# Editing a minibinder against a Helicobacter DUF452 family protein

Target sequence, possibly a single domain of the protein: MNIYHKINNNKNILLLFGGFASHFSHFQNFIPSNYDWILLSHYQHLDFSTLENLLLPLQNKNLHLLGFSMGVWVAHLFLNQTSIASKFKSKTAVNGTEYGIHETYGINPKLFALTQKKFNLESFKQNLFGNHYPPPKNFLFLEESLLKDELKFFLDHQHHMDNSSKWDRIIISSNDLVFPTQTQKNFWDCQGYKQQILEIDAPHFAFFDWKF

Starting minibinder, 63 residues: DDDDEALQKFQKLYRKVQDLQDRYSKLEKKAKKSKSGSKEAKKARKELEKLKEELDDLFDEFA

The site on the target combined helical residues, including K110, L111, N127 and T181–T183, with loops at H102–N108 and D176–P180. The binder lay against it mainly through helix 1, while helix 2 contributed D56 and F59. Below, residues numbered above 100 are the target's, and all others are the binder's.

All structures and binding effects here are model predictions, and experiments might show something different. Each variant was made from, and compared with, the best design at that point, called the parent sequence.

## 1. S25A

S25A, in helix 1, was predicted to improve binding and was carried forward. S25 had rested against target N186. Alanine kept that contact and added target Y105, while Q18 gained packing against target Q182. Alanine favors helices and has no hydroxyl to desolvate, which may have suited this spot beside an aromatic ring.

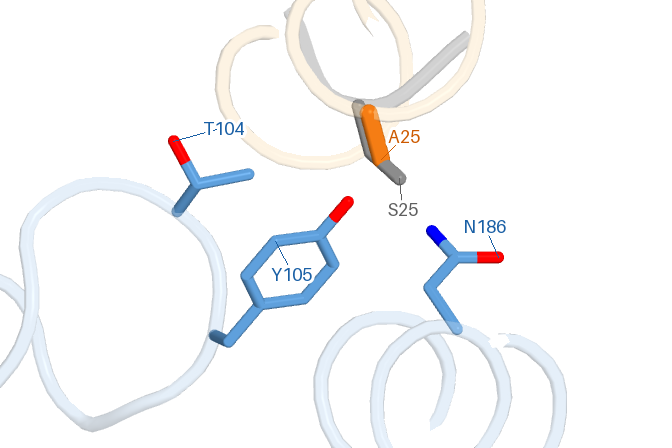
S25A near target T104, Y105 and N186, with the old side chain gray, the new one orange and target residues blue. These views use one predicted model apiece and draw its polar contacts as dashes; some don't hold up in repeat predictions, and the text doesn't count them.

## 2. Y14R/Y24W

The helix 1 pair Y14R/Y24W ranked far worse. Y14 had packed against target L111 and the D176–P180 loop, hydrogen-bonding to the backbone of D176, V178 and F179. Arginine retained only L111, and Q18 lost its hydrogen bonds to the target backbone. W24 packed against and hydrogen-bonded to target T104, which Y24 had only grazed, so Y14R looked the likelier cause.

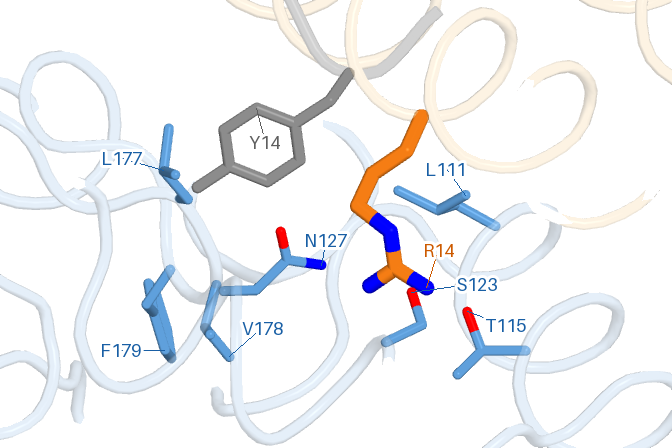
Y14R with target L111, N127 and L177–F179.

## 3. Y14R/Q18N

With Y14R/Q18N, the modelled interface deteriorated sharply. R14 touched target L111 and bonded to the L177 backbone, but lost the tyrosine's broad hold on the loop. Q18, one turn further along helix 1, had bonded to the backbone of target T181 and Q182. Asparagine, one methylene shorter, kept only the packing against P180.

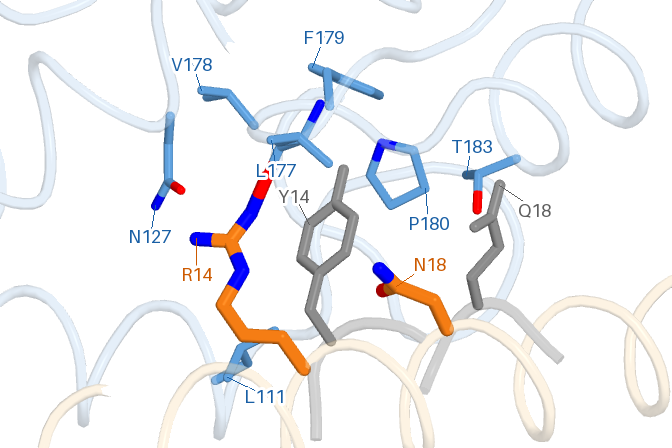
Y14R/Q18N with target L111, L177–P180 and T183.

## 4. L7Q/Q18N

The L7Q/Q18N variant was predicted to bind worse. Near the start of helix 1, Q7 exchanged leucine's packing against target Q126 for a hydrogen bond to N127. N18 again lacked the bonds to target T181 and Q182, and Y14 and Q21 each lost a bond to the target backbone. Shortening residue 18 may have unsettled its neighbors, although the two edits were not separated.

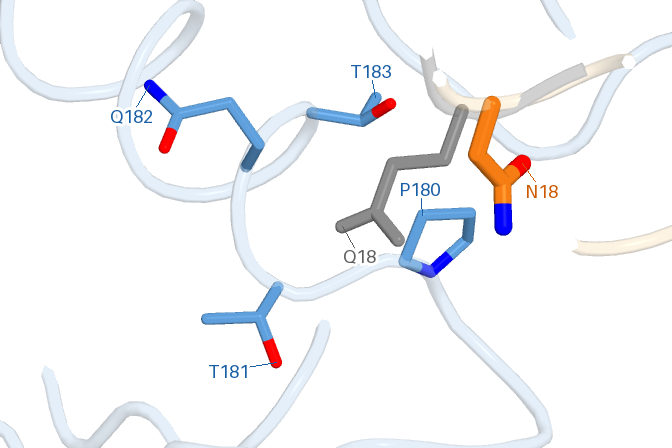
Q18N beside target P180–T183.

## 5. K52I

K52I, in helix 2, ranked far worse, and the binder could not be placed reliably on the target. K52 had made no lasting target contact, so the contacts did not explain the result. Replacing a charge with a β-branched hydrophobic side chain might have disturbed the binder's own helix.

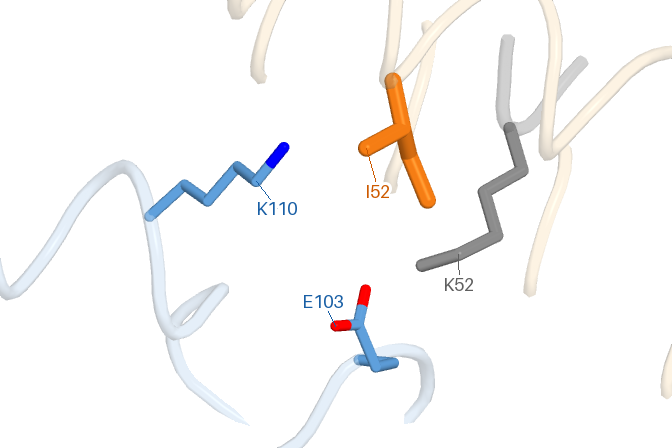
K52I laid onto the parent's pose, with target E103 and K110.

## 6. Y14H

Y14H was predicted to diminish binding greatly. No dependable binding arrangement emerged, so the histidine's contacts were unknown. Its smaller, more polar ring probably could not both cover target L111 and reach the loop backbone as tyrosine had.

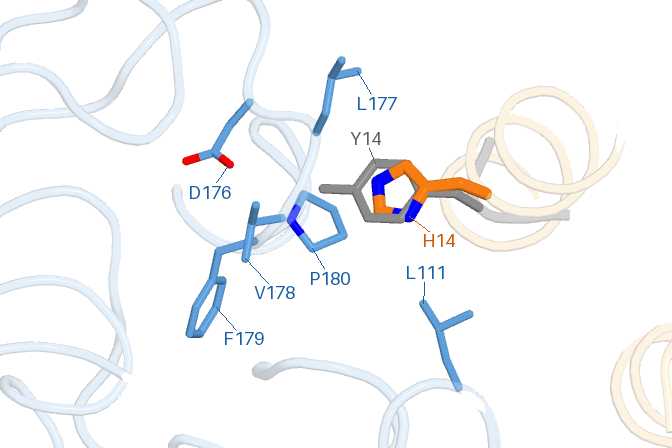
Y14H laid onto the parent's pose, with target L111 and D176–P180.

## 7. Y14R

On its own, Y14R was predicted to impair binding severely. The tyrosine's network gave way to contact with target L111 and a bond to the L177 backbone. Q18, though unedited, lost its hold on target T181 and Q182. This edit alone thus sufficed for a large loss, plausibly because a flexible, charged chain fitted the largely nonpolar loop poorly.

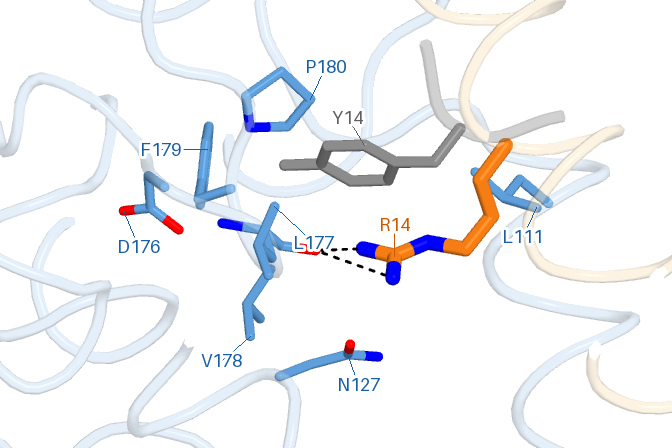
Y14R with target L111, N127 and D176–P180.

## 8. Q11N/L55M

The modelled interface improved with Q11N/L55M, and both edits joined S25A in the parent sequence. In the previous parent, Q11 on helix 1 had only brushed target N127 and L177, whereas N11 hydrogen-bonded to N127. On helix 2, M55 stayed at the fringe of target N108, as leucine had. E28 also gained packing and a hydrogen bond with target T104. This comparison could not assign the gain to either edit.

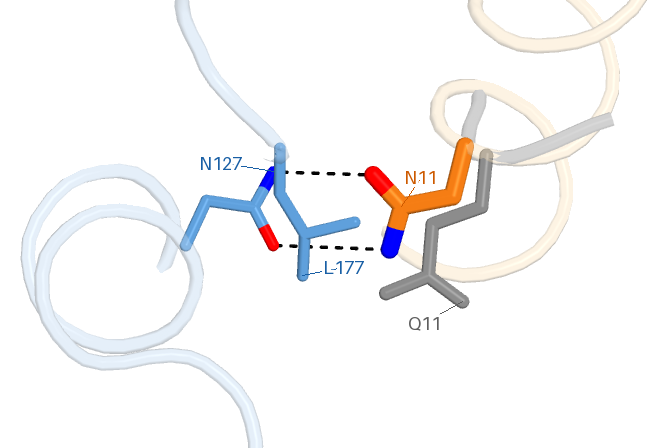
Q11N beside target N127 and L177.

## 9. R15H/Q18N

R15H/Q18N ranked far worse than the new parent sequence. On helix 1, R15 had had no stable target partner, and histidine merely skimmed target L177. N18 again kept only P180, while Q21 traded its backbone bonds with target H102 and E103 for one with T104. The recurring losses suggested that position 18 needed glutamine's reach, though R15H may have contributed.

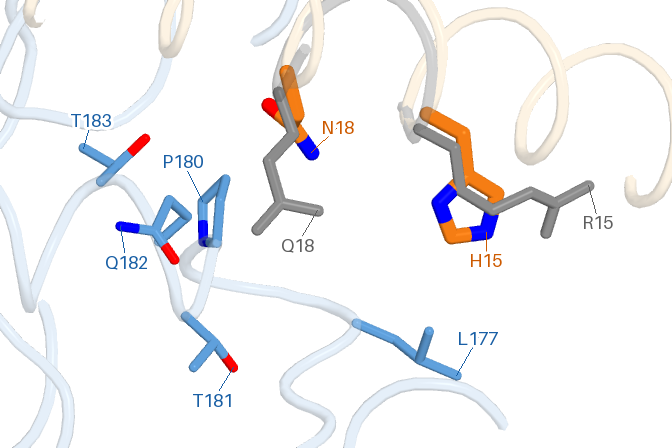
R15H/Q18N with target L177 and P180–T183.

## 10. L7Q/N11Q

L7Q/N11Q was predicted to impair binding, and the binder shifted on the target. L7 had packed against target S123 and Q126, whereas Q7 bonded to S123 and leaned on N120. Q11 lay against S123 in place of the bond to N127. Y14 swapped its backbone bond from target D176 to L177, so the shift may have disturbed the center of the interface.

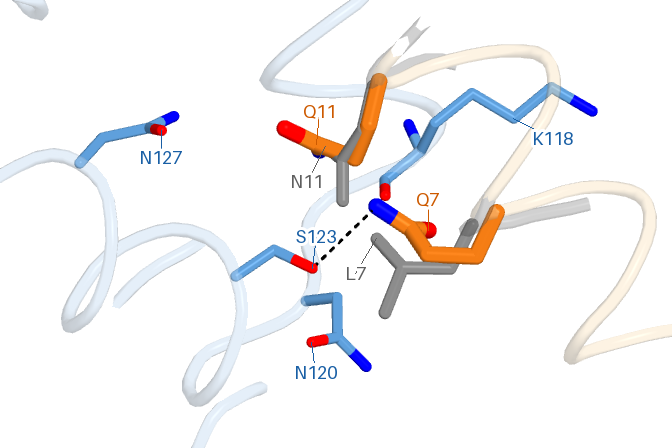
L7Q/N11Q with target K118, N120, S123 and N127, the old binder laid onto the new pose.

## 11. Y14R

Made in the updated parent sequence, the Y14R variant was again predicted to bind far worse. Arginine kept target L111 but none of the loop contacts. The bonds from N11 to target N127 and from Q18 to T181 also disappeared. Q11N/L55M evidently had not reduced the dependence on tyrosine.

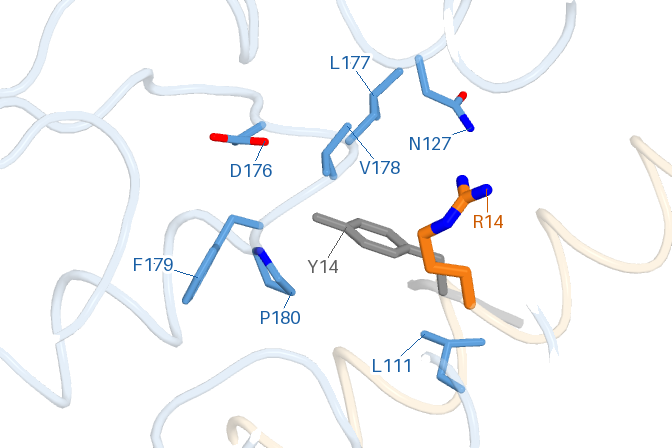
Y14R among target L111, N127 and D176–P180.

## 12. L7Q/N11D

L7Q/N11D ranked about level with the parent sequence and was not kept. Q7 replaced leucine's packing with a bond to target S123, and D11 lost the bond to N127. Elsewhere, E28 moved its hydrogen bond from target T104 to Y105, and K29 formed a salt bridge with target D189. The N127 bond therefore seemed dispensable, or was offset by these changes.

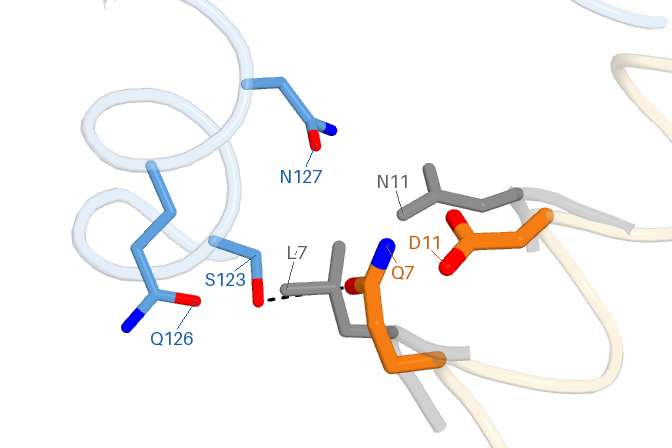
L7Q/N11D with target S123, Q126 and N127.

## 13. N11Q

The reversion N11Q left predicted binding essentially unchanged, and N11 stayed. Either amide bonded to target N127, and M55 now packed against N108. This hinted that L55M had mattered in variant 8, and that the loss in variant 10 had involved L7Q or the pairing of two glutamines.

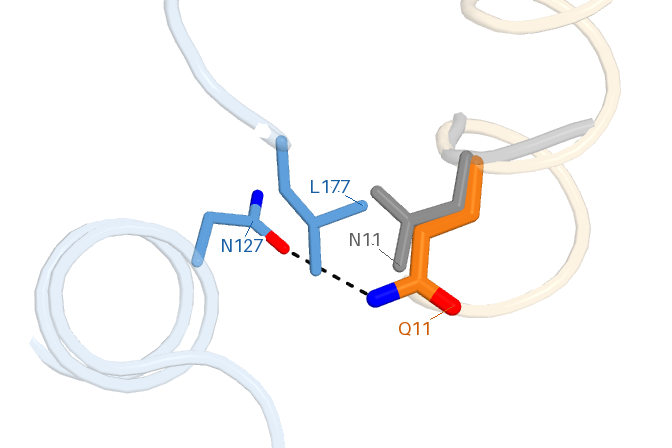
N11Q beside target N127 and L177.

## 14. A6E/K26R

A6E/K26R, both on helix 1, was predicted to diminish binding greatly. Neither original residue had engaged the target consistently. E6 made only glancing contact with target K118, and R26 found no steady partner. E28 lost its hold on target T104, but that had also happened in variant 12 without penalty, so the contacts left the drop unexplained.

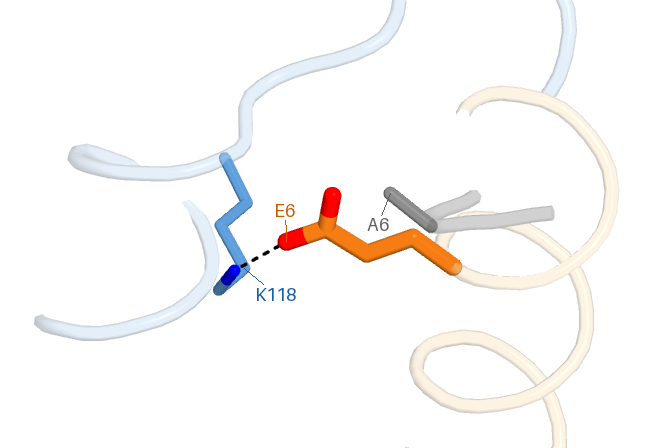
A6E near target K118, the old binder laid onto the new pose.

## 15. D22N

D22N, on helix 1, ranked about the same and was not adopted. Aspartate and asparagine both packed against target Q182 and hydrogen-bonded to N186, suggesting that shape and polarity mattered more here than charge.

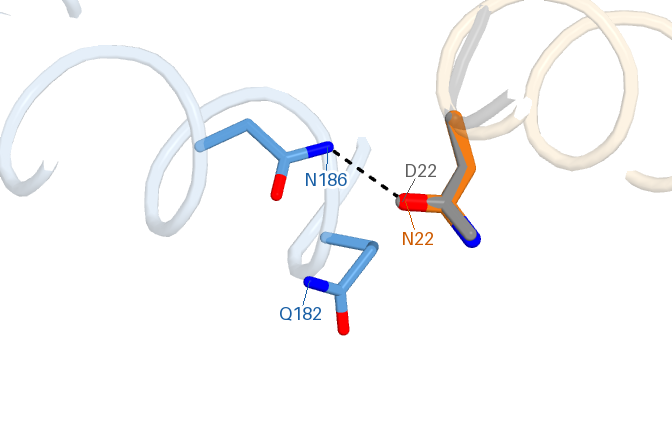
D22N beside target Q182 and N186.

## The final design

The best design was variant 8, carrying Q11N/S25A/L55M. It ranked far better than the starting design, and its interface was predicted with confidence.

Final sequence: DDDDEALQKFNKLYRKVQDLQDRYAKLEKKAKKSKSGSKEAKKARKELEKLKEEMDDLFDEFA

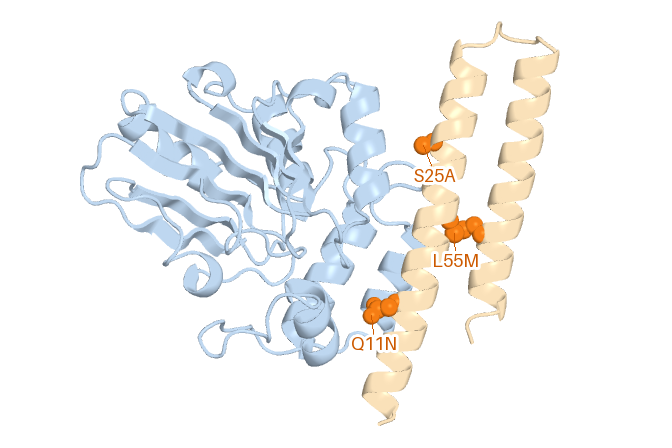
The final complex, with the target pale blue, the binder pale orange and the Q11N/S25A/L55M side chains as orange spheres.

## What this target wants from a binder

Above all, the predictions favored tyrosine at binder position 14, packed against target L111 and bonded to the backbone of the D176–P180 loop. Arginine and histidine were both very poor substitutes. Glutamine appeared preferable at 18, where it reached the backbone of target T181 and Q182. Every variant containing Q18N ranked worse, although that edit was never made alone.

Alanine was favored over serine at 25, beside target Y105 and N186. Position 11 accepted either amide, position 22 accepted aspartate or asparagine, and methionine at 55 may have helped. Several contacts were present but never tested by an edit: F10, L13 and F59 around target L111, Q21 bonded to the H102–G106 loop, and D56 paired with target K110.

The predictions gave no reason to replace L7 with glutamine, and they argued strongly against K52I and the A6E/K26R pair. Positions without a steady target contact were not necessarily safe to change.